Editing a minibinder against a Timema fatty acyl-CoA reductase

The starting design is a 68-residue minibinder that lays its first strand alongside a strand of its target, a fatty acyl-CoA reductase from Timema (possibly just one domain). All structures and binding effects described here come from computation, and none has been measured.

Target sequence: MGVKSPQNEAELDYSEIQKYYSGSTLLITGATGFLGKVLVEKLLRSCPGIDKIYLLIRQNKGVKADKRFIEQFSGPLFDKMKLCCPNYAEKVAYIEGDIAKVRLGIGADDYIMLTKEVNLIFHVAATVRFDEKLKIALNLNVQAIKEILELSKQTVKLKRRGSVSAFAWKENGEPHWK

Starting design: MRRLLYILVIYQDEDDDGDPEIYVTIFHIYVDDDDDDGDVDVKAEYYRVNKDGELEPVGKATYFRARL

A model of the two together, with the target as the first chain:
């Protein structure tokens, strides 16, 4: 065993997060909002071993999903990631769908592909809640969650739990509790 | 006042008794409305999906601060 330093411990935690995501294919729903964009930027910049991220994108107000996908990565939020990962476009793709619909509005061929290839599923959402009732918070988007879980049951390559939290590595991988 | 955002992460455990068991971690992210957008409080809750499709808590929640 070699000599340990404080930096070695922090690098080990970060390395475990990178290792967990290495070789993985992700499906991310709800990614067009600010938190979703932050998550995608962080994953691409911090976890270069990711093979593919599929974003579920709905046509909105006459703007087709392919245009929304291109616009997803516009603006300054992604500038640092684009410098660190110039080949990011090879790692991202969209799946046309609608989280409010049966089977997430995903076409049959895409749905089957996702069940065969996806290793991890993220659902990103926002609410303004000051209520301490967890049950009420979980009931938001109940239909969308049911459809995500149904896809998950059919997804044969889901990863086991690991260092999944994008927030755990932010400062040195150690949680801070107040 | 704080805004509440959340991320659900869905994964599985290969220890199940012949059927895949689906697990969900819910990150509740509390964003402070002051002027410091970098620091957030996070509550992580851990669930298993039972055979009726409902979320059952597993273990205790964990709490930490993070910088987005």
């Amino acid at each position: 065993m070699g000599v340990k330093s404080p930096q070695n411990e922090a690098e080990l935690d970060y390395s475990e997060i990178q290792k967990y995501y290495s070789g993985s294919t992700l499906l991310i729903t709800g990614a067009t909002g600010f938190l979703g964009k932050v998550l995608v930027e962080k994953l691409l910049r911090s976890c270069p071993g990711i093979d593919k991220i599929y974003l579920l994108i709905r046509q909105n107000k006459g703007v087709k999903a392919d245009k929304r996908f291109i616009e997803q990565f516009s603006g300054p939020l992604f500038d640092k990631m684009k410098l660190c990962c110039p080949n990011y476009a090879e790692k991202v793709a969209y799946i046309e769908g609608d989280i409010a619909k049966v089977r997430l509005g995903i076409g049959a061929d895409d749905y089957i592909m996702l069940t065969k290839e996806v290793n991890l599923i993220f659902h990103v959402a926002a609410t303004v809640r000051f209520d301490e009732k967890l049950k009420i918070a979980l009931n938001l988007n109940v239909q969308a969650i049911k459809e995500i879980l149904e896809l998950s049951k059919q997804t044969v390559k889901l990863k086991r739990r690991g260092s999944v939290s994008a927030f755990a590595w932010k400062e040195n991988g150690e949680p801070h509790w107040k | 006042m704080r805004r509440l955002l959340y991320i659900l992460v869905i994964y599985q455990d290969e220890d199940d008794d012949g059927d895949p068991e689906i697990y969900v971690t819910i990150f509740h992210i509390y964003v402070d409305d002051d002027d410091d957008d970098g620091d957030v409080d996070v509550k992580a809750e851990y669930y298993r999906v039972n055979k009726d499709g409902e979320l059952e808590p597993v273990g205790k929640a964990t709490y930490f601060r993070a910088r987005l």

Binder residues Leu4, Tyr6, Leu8, Ile10 and Gln12 form backbone hydrogen bonds with target residues Thr127, Ala125, His123, Ile121 and Lys159, respectively. The binder's Ile7 and Ile29 rest against the target's hydrophobic Leu35 and Phe167. Each mutant is made from the best design so far and compared with it.

What happens when the binder's Tyr11 loses its hydroxyl, in Tyr11Phe? The edit is predicted to destabilize the complex greatly. Tyr11 lies against target Arg161, whereas the mutant has no reliable pose. The hydroxyl may suit these polar surroundings, but no hydrogen bond is seen that would explain the loss.

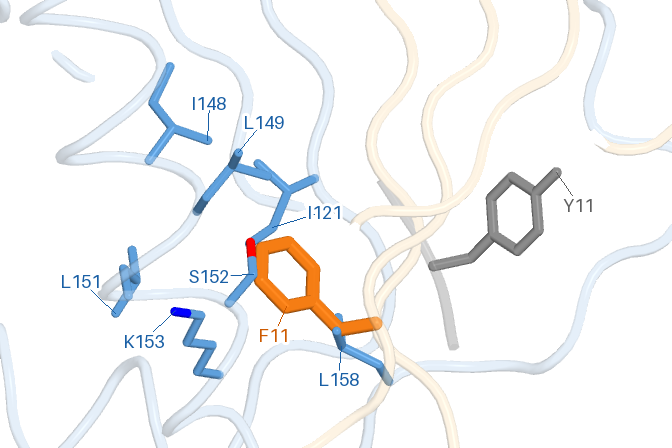
Tyr11Phe overlaid on the earlier pose near target Ile121, Ser152 and Leu158, with the old side chain gray, the new one orange and target residues blue. Throughout, dashed lines are the polar contacts of just the one model drawn; the text counts only contacts that most of the models share.

How do Gln12Tyr, Ile29Leu and Glu45Val fare together? By the model, this mutant is far less likely to bind, and its position becomes uncertain. Binder Gln12 hydrogen-bonds to the backbone of target Leu158 and Lys159, Ile29 contacts target Leu35 and Phe167, and Glu45 only grazes target Leu134. A polar contact or a hydrophobic fit may be spoiled, but no edit can be singled out.

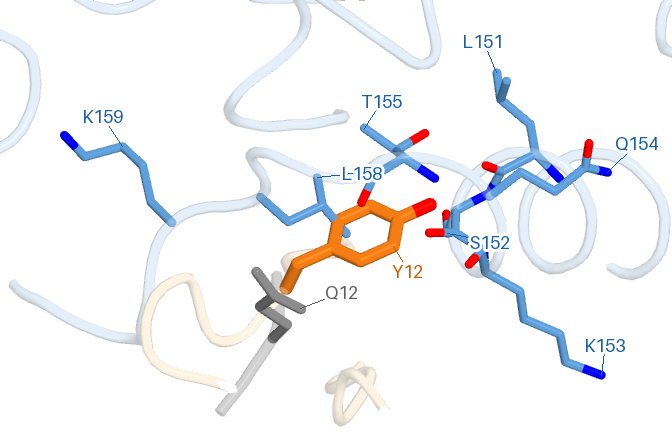
Gln12Tyr overlaid on the earlier pose, near target Leu158 and Lys159.

What about Tyr6Thr, Tyr23Gln and Gly53Leu? The combination is predicted to be helpful and becomes the best design so far. Binder Thr6 keeps the backbone bond to target Ala125 but gives up the tyrosine's packing and its hydrogen bond to target Asn141. Position 23 has no steady contact either way. Binder Leu53 reaches target Lys146 and Lys153, whose long carbon chains offer a leucine something to lean on. That may contribute, as may threonine's liking for strands, though the credit is shared.

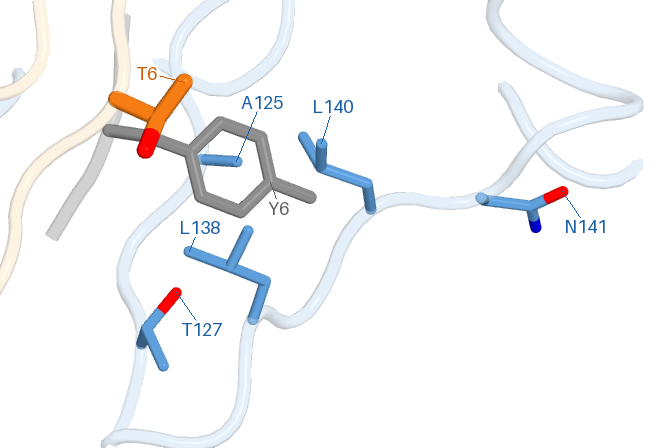
Tyr6Thr beside target Ala125, Thr127 and Asn141.

Can the first strand take Arg2Tyr, Leu8Asn and Val9Met? These edits are predicted to be very harmful, leaving no dependable pose. Binder Arg2 merely brushes target Arg129, but Leu8 sits against target His123 and Ile145, and Val9 against target Phe122. Polar asparagine and longer methionine plausibly fit this hydrophobic stretch poorly, although neither is tested alone.

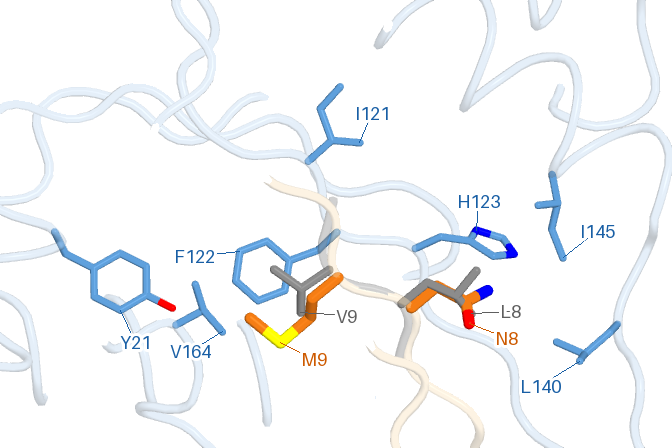
Leu8Asn and Val9Met overlaid on the earlier pose, near target Phe122, His123 and Ile145.

What does His28Phe do in the second strand? It is predicted to stabilize the complex and is carried forward. By now the binder's His28 has no steady target contact, and neither does its replacement. Elsewhere, binder Tyr30 gains packing on target Phe130, and binder Arg67 a hydrogen bond with target Lys42. The benefit appears indirect, perhaps through a better-settled sheet.

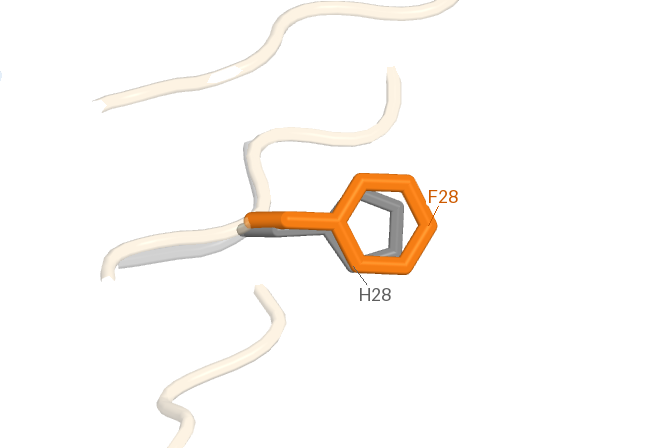
His28Phe, with no target residue close enough to be drawn.

How does the design respond to Leu53Pro with Arg67Ala? It becomes much less likely to bind, by the model, which cannot place it with confidence. Binder Leu53 was contacting target Lys146 and Leu149, while Arg67 had backbone bonds with target Lys42 and Trp169 and a salt bridge to target Glu171. Proline can disrupt a strand and alanine cannot form that bridge, so either could be responsible.

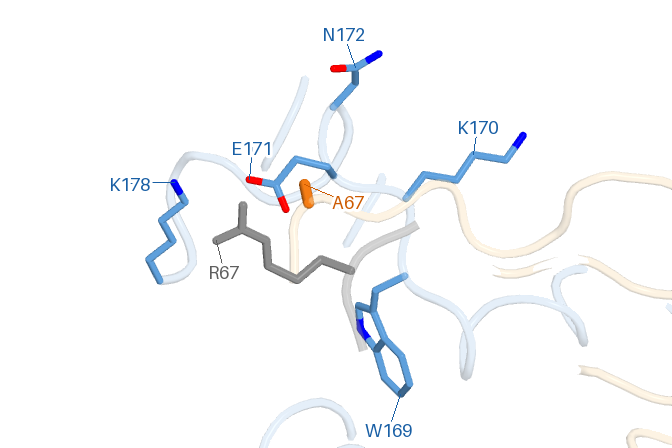
Arg67Ala overlaid on the earlier pose, near target Trp169 and Glu171.

What if Tyr11Gly removes that side chain altogether? A large destabilization is predicted. Binder Tyr11 lies along target Arg160 and Arg161, whereas glycine only skims target Leu158 and Lys159. The binder shifts, and its Phe27 loses target Phe167. Since phenylalanine also fares badly here, the site seems to want both ring and hydroxyl.

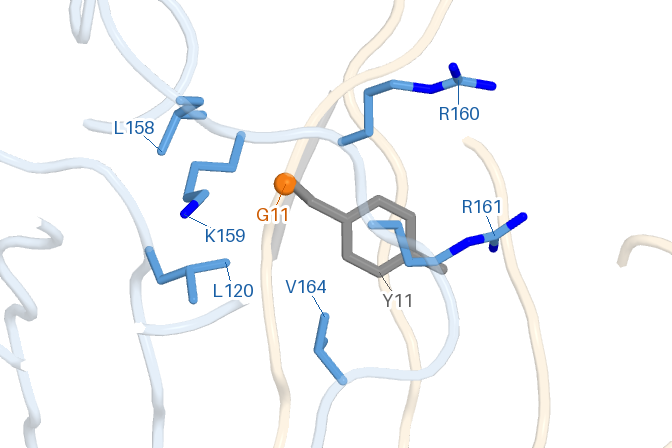
Tyr11Gly among target Leu158, Lys159, Arg160 and Arg161.

Where do Leu4Tyr, Ala66Gln and Leu68Phe lead? Together they are predicted to be very harmful. Binder residue 4 loses its backbone bond to target Thr127 and ends up grazing distant Leu158. Binder residue 66 moves from target Ala168 to Leu138, and residue 68 from the edge of target Val38 and Lys42 to Leu138, Ile145 and Leu149. These new contacts reflect a displaced binder, perhaps because the larger side chains do not fit the old arrangement.

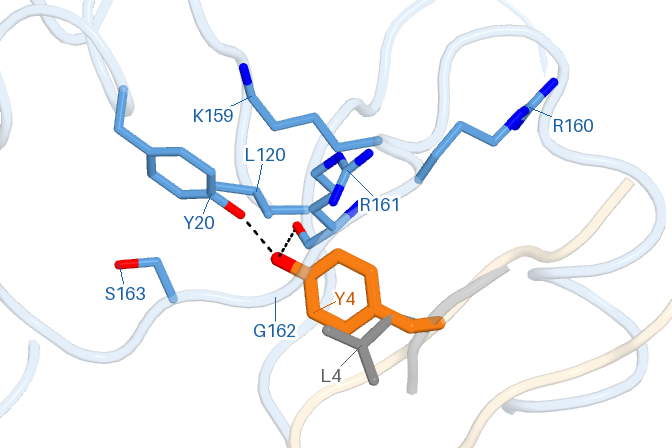
Leu4Tyr, with the old binder laid onto the new pose, near target Lys159, Arg160 and Arg161.

What follows from Arg3Trp, Ile22Leu and Phe27Ile? The model finds binding far less likely and settles on no clear pose. Binder Arg3 hardly meets target Thr127 and Val128, but Ile22 rests on target Ser152 and Lys153, and Phe27 on target Ser165 and Phe167. Losing contact between aromatic rings could matter, though the effects cannot be separated.

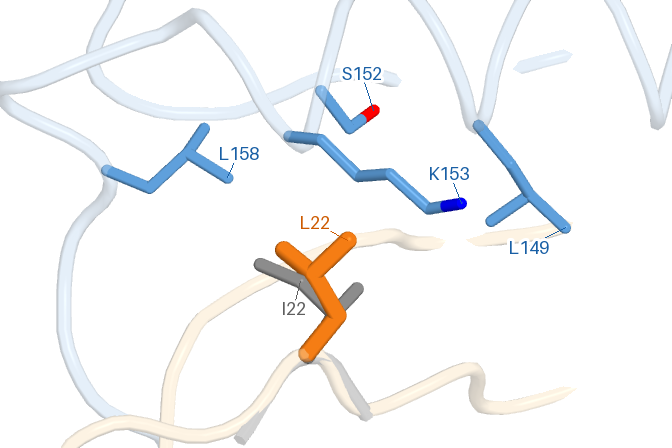
Ile22Leu near target Leu149, Ser152 and Lys153.

And the loop edit Asp13Gly? It is predicted to destabilize the complex severely, with no trustworthy pose remaining. Binder Asp13 forms a salt bridge with target Arg160. Glycine removes the charge and loosens the backbone, either of which could unsettle the end of the paired strand.

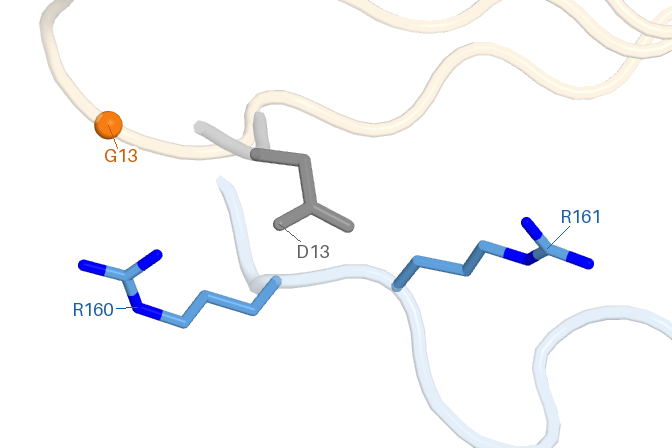
Asp13Gly overlaid on the earlier pose, beside target Arg160 and Arg161.

How do Arg2His, Asp39Glu and Leu53Ala compare? The set is predicted to do considerable harm. None of the new residues holds a steady contact. Binder Arg2 had only brushed the target, Asp39 sat near the like-charged target Glu171, and Leu53 lay on target Lys146 and Leu149. Alanine is probably too short to replace that packing, but it cannot be blamed alone.

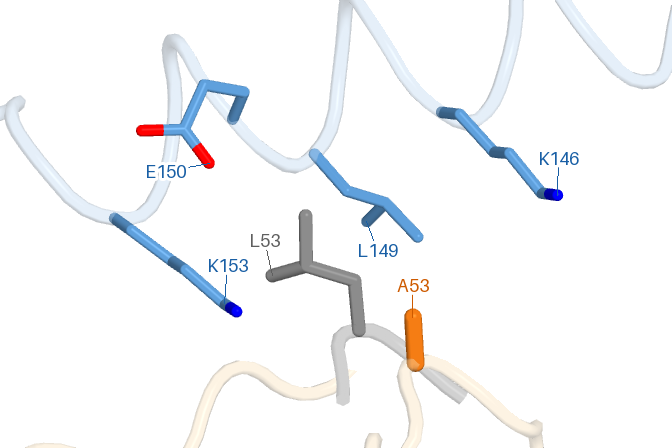
Leu53Ala near target Lys146, Leu149, Glu150 and Lys153.

What does Arg3Ile do by itself? By the model, it makes binding much less likely. Both side chains make only glancing contact with target Thr127. Farther off, binder Tyr11 gains a hydrogen bond to target Arg161, while binder Asp13 loses its bridge to target Arg160 and binder Leu53 loses target Lys146. The local contacts do not explain so large an effect.

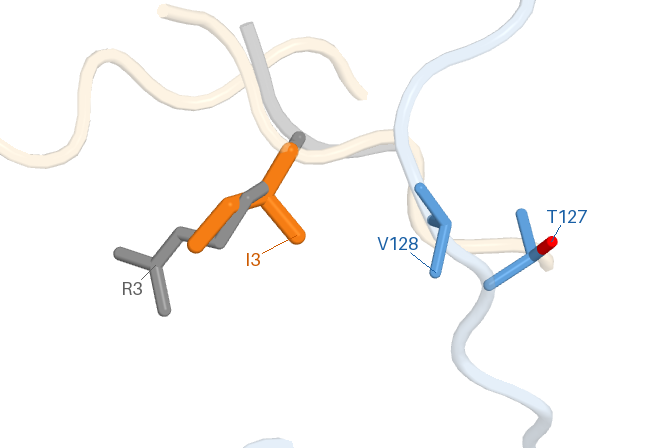
Arg3Ile beside target Thr127 and Val128.

And Asp39Glu on its own? This small change is predicted to be very harmful, and the pose becomes unreliable. Binder Asp39 is already near target Glu171, and a longer acid might worsen the repulsion. The edit could therefore account for the earlier loss alongside Arg2His and Leu53Ala.

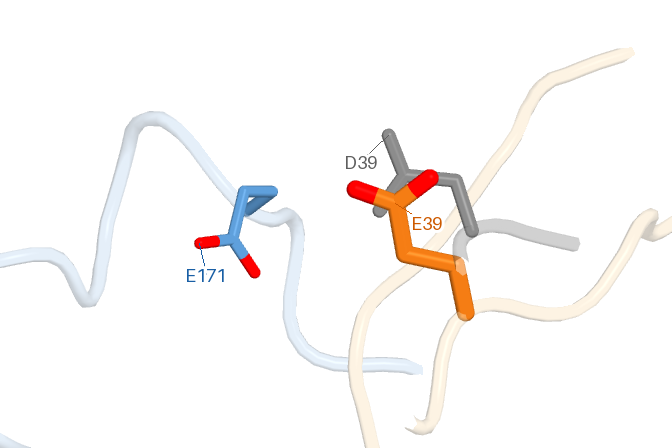
Asp39Glu overlaid on the earlier pose, near target Glu171.

What comes of Val24Ala? The edit is predicted to stabilize the complex, so it joins the best design so far. Binder Val24 just reaches target Leu149, and alanine has no steady contact. However, binder Leu55 now meets Leu149, binder Asp41 meets target Trp177, and binder Asp39 no longer sits close to target Glu171. The smaller side chain may let the sheet settle more comfortably.

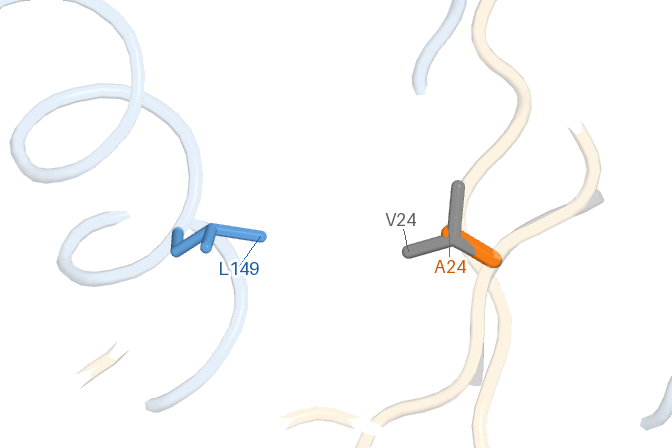
Val24Ala near target Leu149.

What happens with Arg3Ser and Leu5Gly? The pair is predicted to be helpful and is kept. Binder residue 3 still only grazes target Thr127, and Gly5 gives up the leucine's packing on target Leu35. Binder Leu4 and Ile7 take up contact with Leu35 instead, with Leu4 also reaching target Phe34 while losing its backbone bond to Thr127. Less bulk may let the strand reseat, though neither edit is isolated.

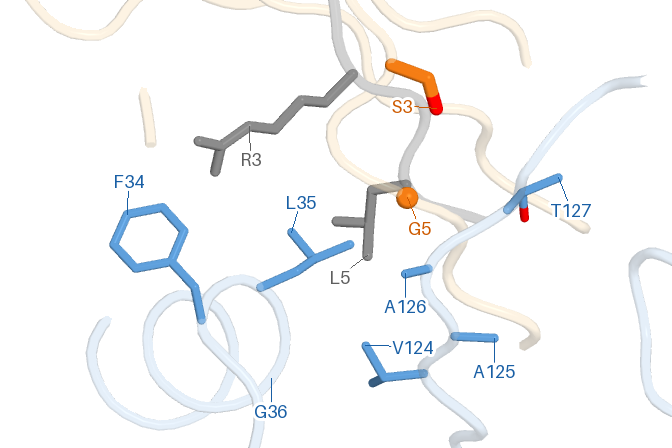
Leu5Gly and Arg3Ser near target Phe34, Leu35 and Thr127.

The overall best design carries Arg3Ser, Leu5Gly, Tyr6Thr, Tyr23Gln, Val24Ala, His28Phe and Gly53Leu. By the model, it is far more likely to bind than the start, and its interface is confidently placed.

Final design: MRSLGTILVIYQDEDDDGDPEIQATIFFIYVDDDDDDGDVDVKAEYYRVNKDLELEPVGKATYFRARL

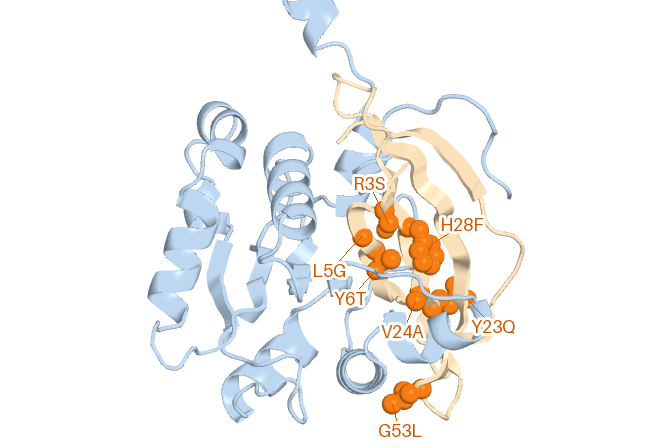
The whole final complex, with the target pale blue, the binder pale orange and side chains that differ from the start as orange spheres.

For this target, the predictions favor a binder strand paired through residues 6, 8, 10 and 12 with target Ala125, His123, Ile121 and Lys159. They favor hydrophobic side chains around it: binder Leu4, Ile7, Phe27 and Ile29 over target Phe34, Leu35 and Phe167, Val9 on target Phe122, and Ile10, Leu53 and Leu55 on target Leu149. Near target Arg160 and Arg161, they prefer tyrosine at binder position 11 and aspartate over glycine at 13, although that salt bridge does not persist in the final design. Small residues suit binder position 24 and, as a pair, positions 3 and 5, while phenylalanine suits 28. The clearest edits to avoid are Tyr11Phe, Tyr11Gly, Asp13Gly, Arg3Ile and Asp39Glu, each predicted to be very harmful alone.